# Designing a minibinder for an ArsR family regulator

How does a small protein cover a greasy surface whose edges carry charge? This site sets helical leucines among glutamates, glutamines and an arginine, so a binder must shield hydrocarbon from water without leaving polar groups stranded.

The target is a DNA-binding ArsR family transcriptional regulator from Thermomonosporaceae: MPDQATGGPREAAQLGCGAAVEPPSEKLREFLKGLASEQRQQMLELFAGGVELTVGTVAERLGIGQSNASQQLALLRRGGLLTSRKDGKQVRYRVDTLAVERSLTELQNYLRTCCPPSDTGDG

The starting minibinder has 74 residues: VTREEIVRTLREHLGPSVERMIDNLRRQFGISRAAAQTALLLLMKVQAESEEDKRLAERLIRELIAMAYSAEHQ

The predicted pose of the binder on its target:
């Protein structure tokens, strides 16, 4: 009885590259949590085209309080959707393109593990 | 644009498992259906090799956000 037969072909069943299962990172979890609010999704639209906005401008455009806007923008930053920098007493936000791309790559890898394409013949 | 059209477009660009992807994202990460669809549309946008598909993903994200906002506040 093969005591190692299930370990022979390692390309699909092990922790190597390719189709190996990768645990979701904290960054991916925070990214998805950042998206998990309609208010934050509307807020993200304001940054289309790579613009940089202050907390005050975001609050004005959405018709919300500055404290609420600041809190929601911080959640988007924590999720890697926005990055910020201080400009004097103001905080300015913009899309963090590289972090978003990395999170989406991790998302794709996770979905291949949990929800593989049924037409590839690996199922 | 309808919710069905968004899912159909995602299926055309991300493959036949889109409904399972949405369901898994909702259950594993505790997010709404709209948030899961937004994440998949962002994935479509980044993977797109044509500007037409990138613009399509951007439009669908805006429309999805508008639909999700109306549904939650009704």
């Amino acid at each position: 009885m093969p005591d190692q037969a299930t370990g022979g072909p390692r390309e699909a069943a092990q922790l190597g590259c390719g189709a190996a299962v990768e645990p979701p990172s904290e960054k991916l979890r925070e990214f998805l949590k950042g998206l998990a609010s309609e208010q934050r999704q509307q807020m993200l639209e304001l940054f289309a085209g790579g613009v940089e906005l202050t907390v005050g401008t975001v609050a004005e455009r959405l018709g919300i309080g500055q404290s609420n806007a600041s809190q929601q923008l911080a959640l988007l930053r924590r999720g890697g959707l926005l990055t910020s920098r201080k400009d004097g007493k103001q905080v300015r936000y913009r899309v963090d393109t590289l972090a978003v791309e990395r999170s989406l790559t991790e998302l794709q890898n996770y979905l291949r593990t949990c929800c593989p394409p049924s037409d590839t013949g690996d199922g | 644009v309808t919710r069905e059209e968004i899912v159909r477009t995602l299926r055309e660009h991300l493959g036949p498992s889109v409904e399972r992807m949405i369901d898994n994202l909702r259950r594993q990460f505790g997010i709404s259906r709209a948030a899961a669809q937004t994440a998949l549309l962002l994935l479509m946008k980044v993977q797109a090799e044509s500007e037409e598909d990138k613009r399509l993903a951007e439009r669908l994200i805006r429309e999805l956000i508008a639909m999700a906002y109306s549904a939650e506040h009704q």

All structures and binding effects here are model predictions, and experiments might show otherwise. Each mutant changes the binder and is compared with the template, the best design so far.

## The binder's helices

What happens when the starting design takes F29W and R62E?

Prediction: The mutant underperforms in silico. It enlarges an aromatic ring in helix 2 and reverses a charge in helix 4, but neither design docks reliably, so contacts cannot explain the difference.

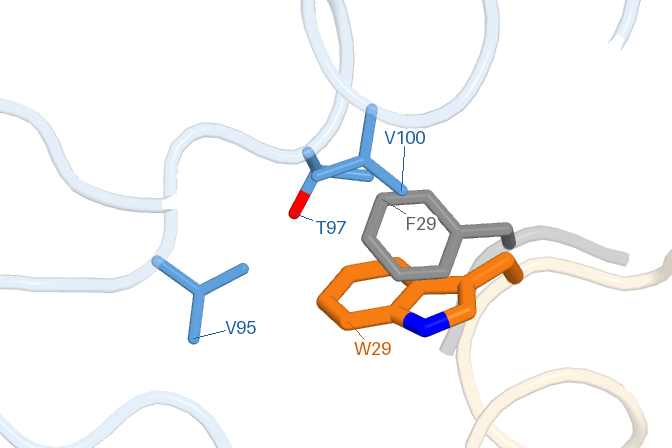
F29W near target Val95, Thr97 and Val100, with the old binder overlaid on the new pose; close-ups show old side chains gray, new ones orange and target residues blue. Only one of the repeated predictions is pictured each time, with dashes for its possible hydrogen bonds; only those that persist from model to model count as bonds in the text.

How do A39K and L43Y, both in helix 3, fare?

Prediction: Predicted affinity falls. Both side chains become larger and more polar, though with the binder's placement still uncertain, the cause is unclear.

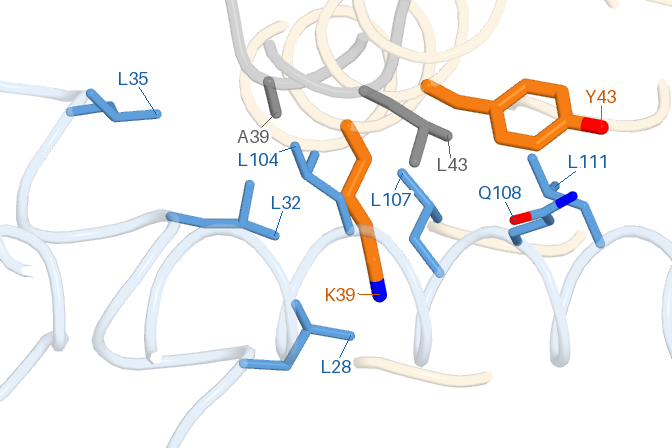
A39K and L43Y among target residues including Leu32, Leu35, Leu104 and Gln108.

What about R11E, Q37M and Y69F together?

Prediction: This mutant comes out ahead and becomes the template. The binder now has a well-defined pose, with its Phe69 resting against target Gln42. Its Glu11 and Met37 make no consistent target contact, so any contribution from them is probably indirect. No single mutation can claim the gain.

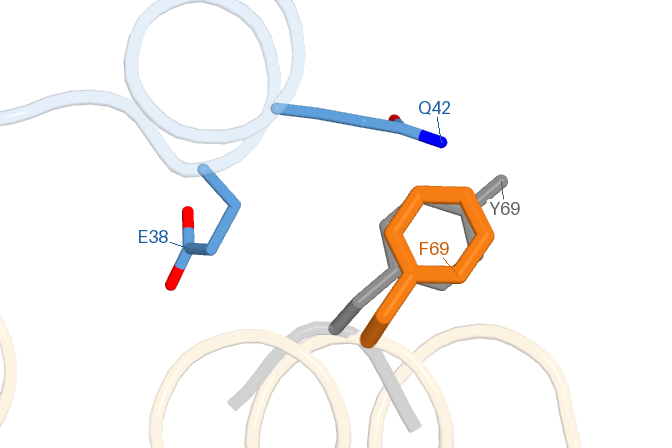
Y69F beside target Glu38 and Gln42.

What follows from F29L with L43Y?

Prediction: Predicted affinity falls steeply, and the pose becomes uncertain. In the template, binder Phe29 nestles among target Pro24, Leu28, Arg29, Leu32 and Tyr110, while binder Leu43 meets target Leu104 and Gln108. Leucine may fill the first site poorly, and tyrosine may crowd the second.

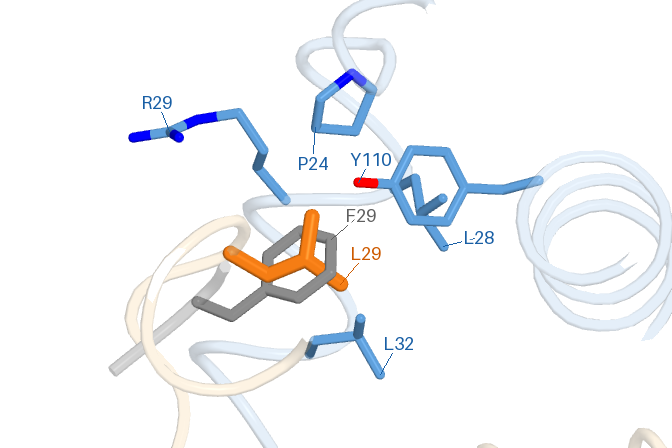
F29L among target Pro24, Leu28, Arg29, Leu32 and Tyr110.

Where do S17N, L25M and L43Q take the design?

Prediction: It comes out far behind, without a dependable pose. Binder Ser17 only grazes target Cys115, Pro116 and Pro117, but binder Leu25 and Leu43 cover target Leu111 and Leu104, respectively. Disturbing those oily contacts, particularly with a polar glutamine, is a plausible cost.

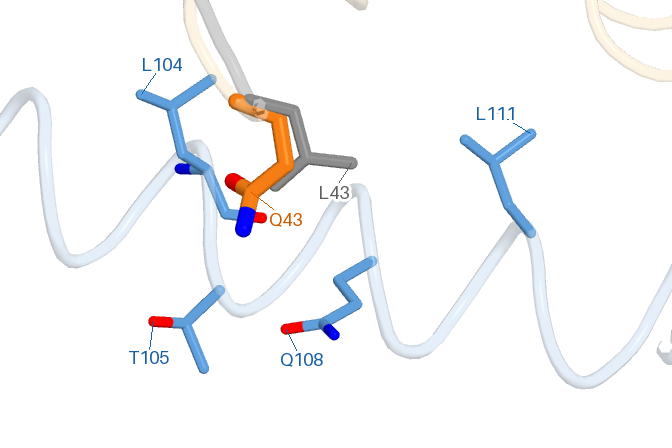
L43Q near target Leu104, Thr105, Gln108 and Leu111, with the mutant overlaid on the template's pose.

## The polar rim

How does Q28E perform alongside F69Y, which restores the original tyrosine?

Prediction: The pair outperforms the template in silico and is carried forward. Binder Gln28 only brushes target Pro24, Arg29 and Tyr110, whereas Glu28 forms a salt bridge with that arginine. Binder Tyr69 touches target Gln42 more lightly than phenylalanine does, making the charge pair the likelier, though unproven, source of the gain.

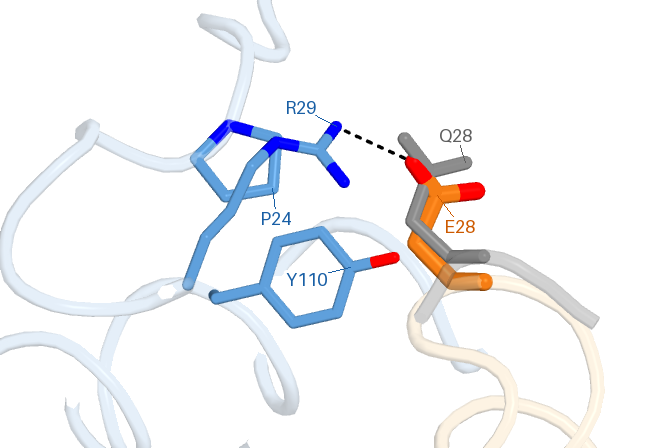
Q28E beside target Pro24, Arg29 and Tyr110.

What comes of combining I31M, A35Y and E72D?

Prediction: The mutant underperforms badly in silico and no longer docks convincingly. In the template, the binder's loop residue Ile31 leans on target Ala36, and its Ala35 skims target Leu35, Ala36 and Gln41, where tyrosine may not fit. Binder Glu72 sits near the like-charged target Glu38, and aspartate retains that negative charge.

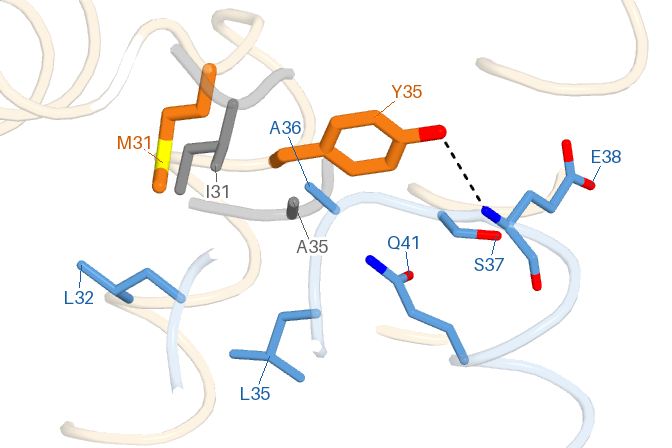
A35Y and I31M near target Leu32, Leu35, Ala36 and Gln41.

What is the effect of F29K with Y69H?

Prediction: Predicted affinity drops sharply, leaving no settled pose. Binder Tyr69 has little contact to lose, so suspicion falls on replacing the well-surrounded Phe29. Lysine brings positive charge to a largely nonpolar site beside target Arg29.

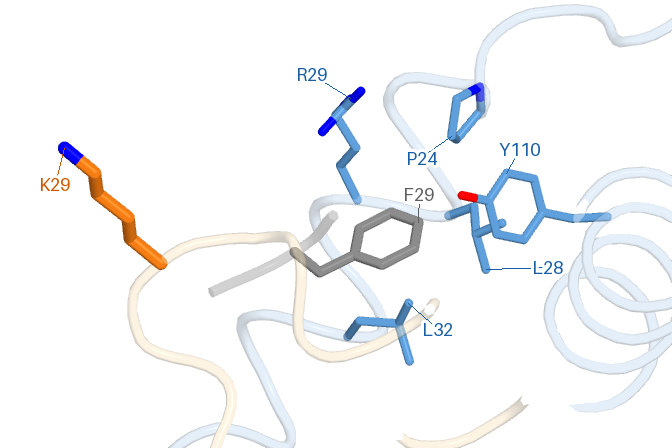
F29K near target Pro24, Arg29, Leu32 and Tyr110, with the mutant overlaid on the template's pose.

How does helix 4 respond to I65K and Y69L?

Prediction: The mutant lands far behind the template. Binder Ile65 lies against target Gln41 and Glu45; Lys65 instead meets target Gln42 and forms a salt bridge with Glu45. Binder position 69 trades a glancing contact with target Gln42 for one with Glu38. Other contacts appear along helix 2, so the contacts do not readily explain the loss. A new salt bridge guarantees nothing.

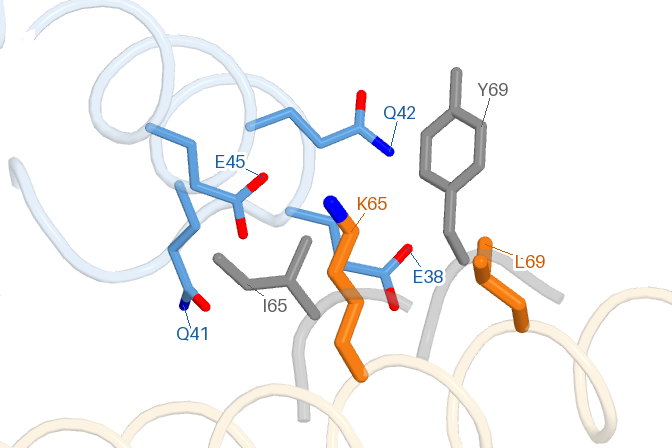
I65K and Y69L with target Glu38, Gln41, Gln42 and Glu45.

## Helix 3 and its neighbours

What do A39F and L40M do?

Prediction: Predicted affinity falls a long way. Binder Ala39 lightly touches the target's leucines, while Phe39 presses into target Phe31, Leu32, Leu35 and Leu107, and binder Met40 engages target Leu111 more fully than leucine does. However, binder Leu42 loses target Leu35, and binder Arg62 loses target Glu45. The added bulk may displace existing contacts.

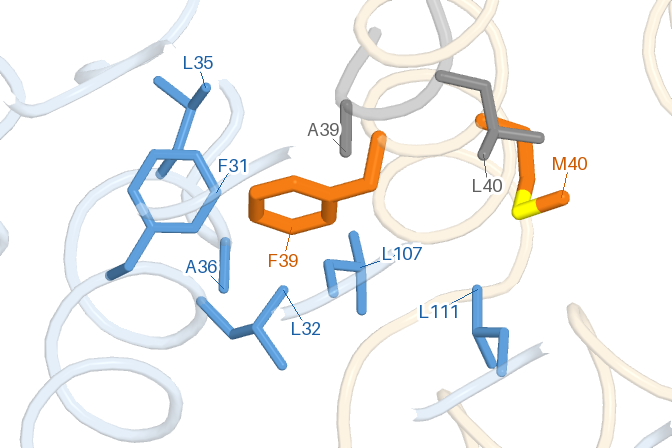
A39F and L40M among target Phe31, Leu32, Leu35, Leu107 and Leu111.

Where does A34Y with R62N stand?

Prediction: It comes out behind. Binder position 34 goes from no regular contact to brushing target Gln41. Binder Arg62 lies along target Glu45, which the shorter, neutral asparagine scarcely reaches, suggesting that length or positive charge helps here.

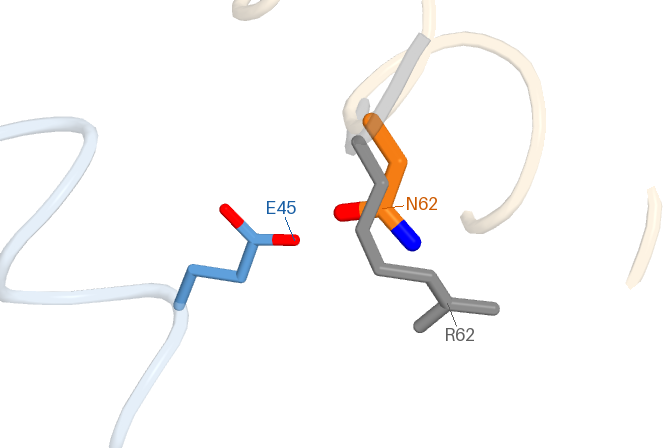
R62N beside target Glu45.

What happens with E28K and L42Y?

Prediction: The mutant underperforms by a wide margin in silico. Binder Lys28 rests on target Pro24, and the salt bridge to target Arg29 is gone. Binder Tyr42 keeps leucine's contact with target Leu35 but loses Leu104. Either loss could matter.

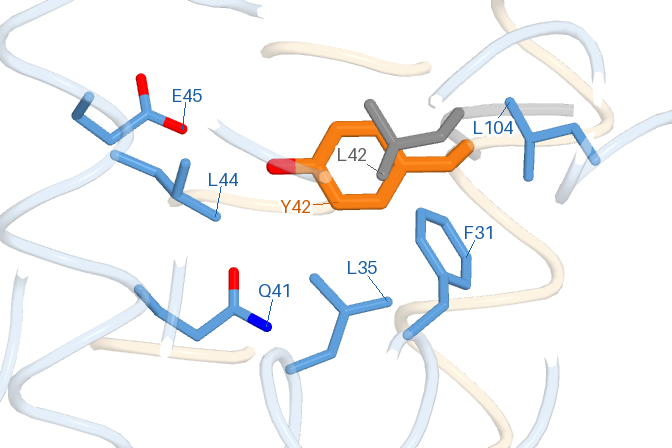
L42Y among target residues including Phe31, Leu35, Gln41 and Leu104.

And V46K with E72I?

Prediction: Predicted affinity rises, and this becomes the template. Binder Val46 contacts target Leu104; Lys46 keeps that contact, extends to target Thr105 and forms a salt bridge with target Glu101. Binder Ile72 settles against target Glu38, removing the like-charge pairing. Both changes plausibly help, although binder Gln47 loses its hydrogen bond to target Gln108.

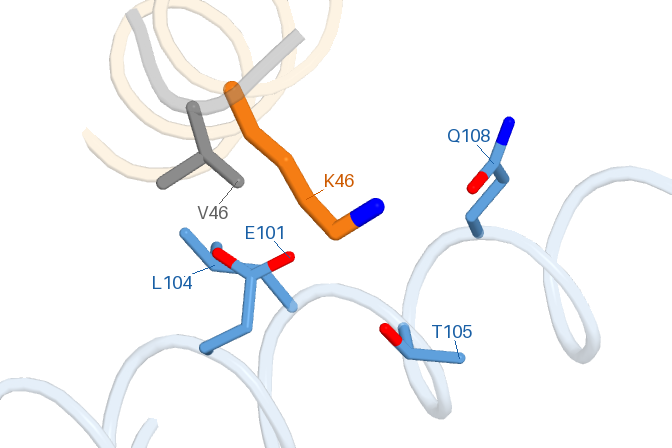
V46K with target Glu101, Leu104, Thr105 and Gln108.

## The leucine patch and its border

How does F29M fare with A39K?

Prediction: It finishes far behind, with no trustworthy pose. Methionine lacks the flat ring that binder Phe29 sets among target Pro24, Arg29, Leu32 and Tyr110. Lysine at binder position 39 places a charge where alanine faces target leucines, which is probably costly too.

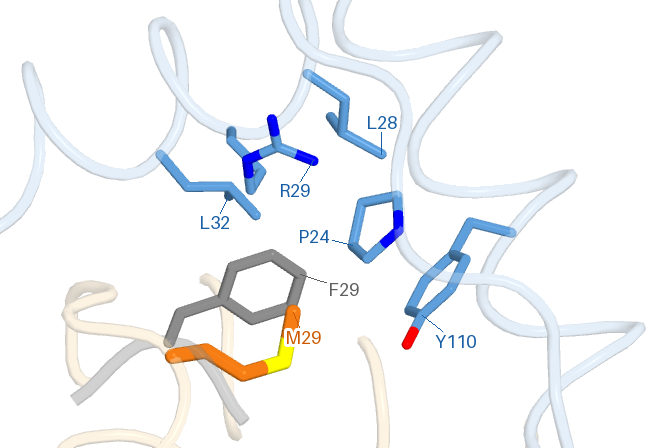
F29M among target Pro24, Leu28, Arg29, Leu32 and Tyr110.

What about L25S and L42I?

Prediction: Predicted affinity plunges, and the docking becomes unreliable. Serine is probably too small and polar to replace binder Leu25 against target Leu111. Isoleucine branches nearer the backbone than binder Leu42 and may fit differently between target Leu35 and Leu104.

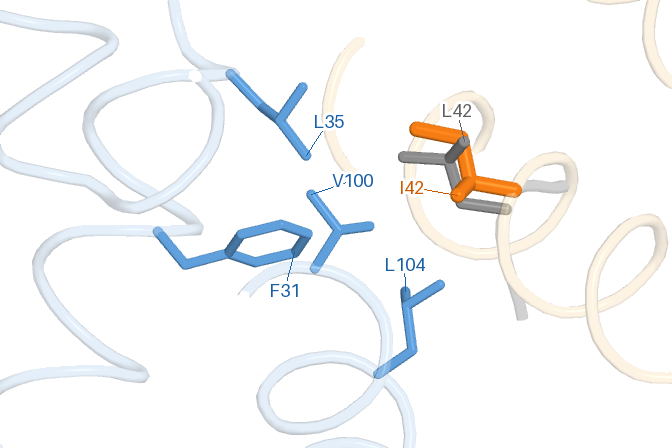
L42I near target Phe31, Leu35, Val100 and Leu104.

What results from T38L with I65Y?

Prediction: The mutant is roughly level in silico, so the template stays. Binder position 38 exchanges a hydrogen bond to target Gln41 for nonpolar contact with it and target Leu35. Binder Tyr65 keeps target Gln41 but swaps Gln42 for Glu45, which binder Arg62 loses. These trades may cancel.

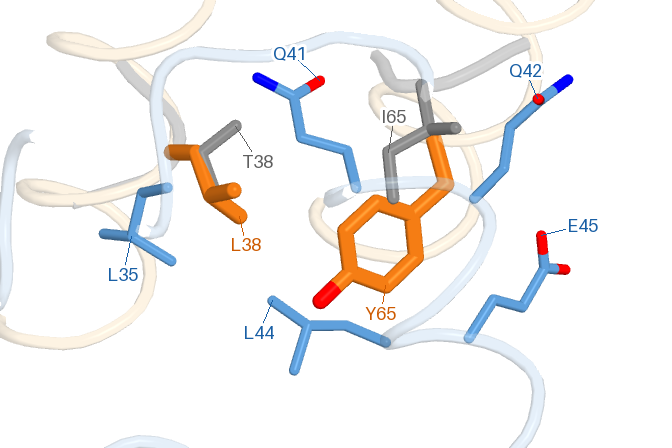
I65Y and T38L near target Leu35, Gln41, Gln42 and Glu45.

How do R20T, A39S and L42V compare with the template?

Prediction: They come out well behind, a large loss. Binder Thr20 touches target Cys115 but lacks arginine's hydrogen bond to the target Pro116 backbone. Binder Ser39 sets a hydroxyl beside leucines, Val42 no longer reaches target Leu35, and Lys46 loses packing against target Glu101. Several small deficits may add up.

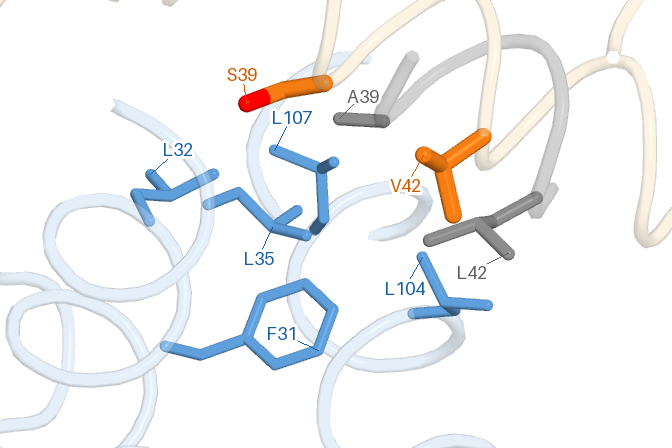
L42V and A39S among target Phe31, Leu32, Leu35, Leu104 and Leu107.

What happens with L42F and I65Q?

Prediction: Predicted affinity is essentially unchanged, and the template stands. Binder Phe42 spans target Leu35 and Leu104 just as leucine does, which may explain its tolerance. Binder Gln65 gives up target Gln42 but stays against Gln41 and hydrogen-bonds to its backbone.

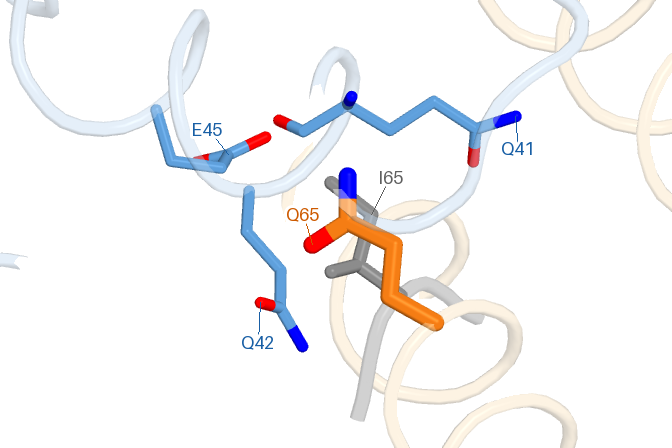
I65Q beside target Gln41, Gln42 and Glu45.

## The whole interface

The best design carries R11E, Q28E, Q37M, V46K and E72I. It far outperforms the start in silico and has a confidently predicted interface.

Its sequence is: VTREEIVRTLEEHLGPSVERMIDNLRREFGISRAAAMTALLLLMKKQAESEEDKRLAERLIRELIAMAYSAIHQ

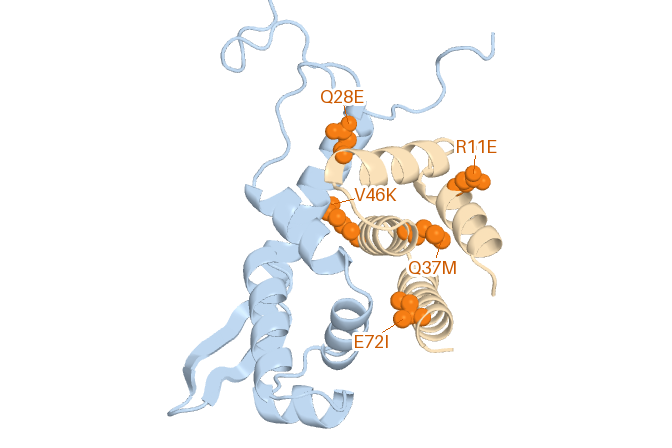
The final complex, with the target pale blue, the binder pale orange and side chains that differ from the start as orange spheres.

What does this target want? Mutations are always tested in groups, so each preference is an inference. The predictions favor a closely fitted nonpolar centre on the binder: phenylalanine at 29, leucines at 25 and 43, a small alanine at 39, and leucine or phenylalanine at 42 to span target Leu35 and Leu104.

At the rim, they favor binder Glu28 opposite target Arg29, Lys46 opposite target Glu101, Arg62 along target Glu45 and an uncharged residue at 72 beside target Glu38. Binder Ser17 and Arg20 hydrogen-bond to the target Pro116 backbone, and binder Asn24 to target Tyr110. Binder positions 38 and 65 appear more forgiving, although the mutant with lysine at 65 fares poorly.

The predictions discourage bulk at binder positions 35 and 39, polar groups facing the target's leucines, like charges at the rim, and new contacts made at the expense of established ones.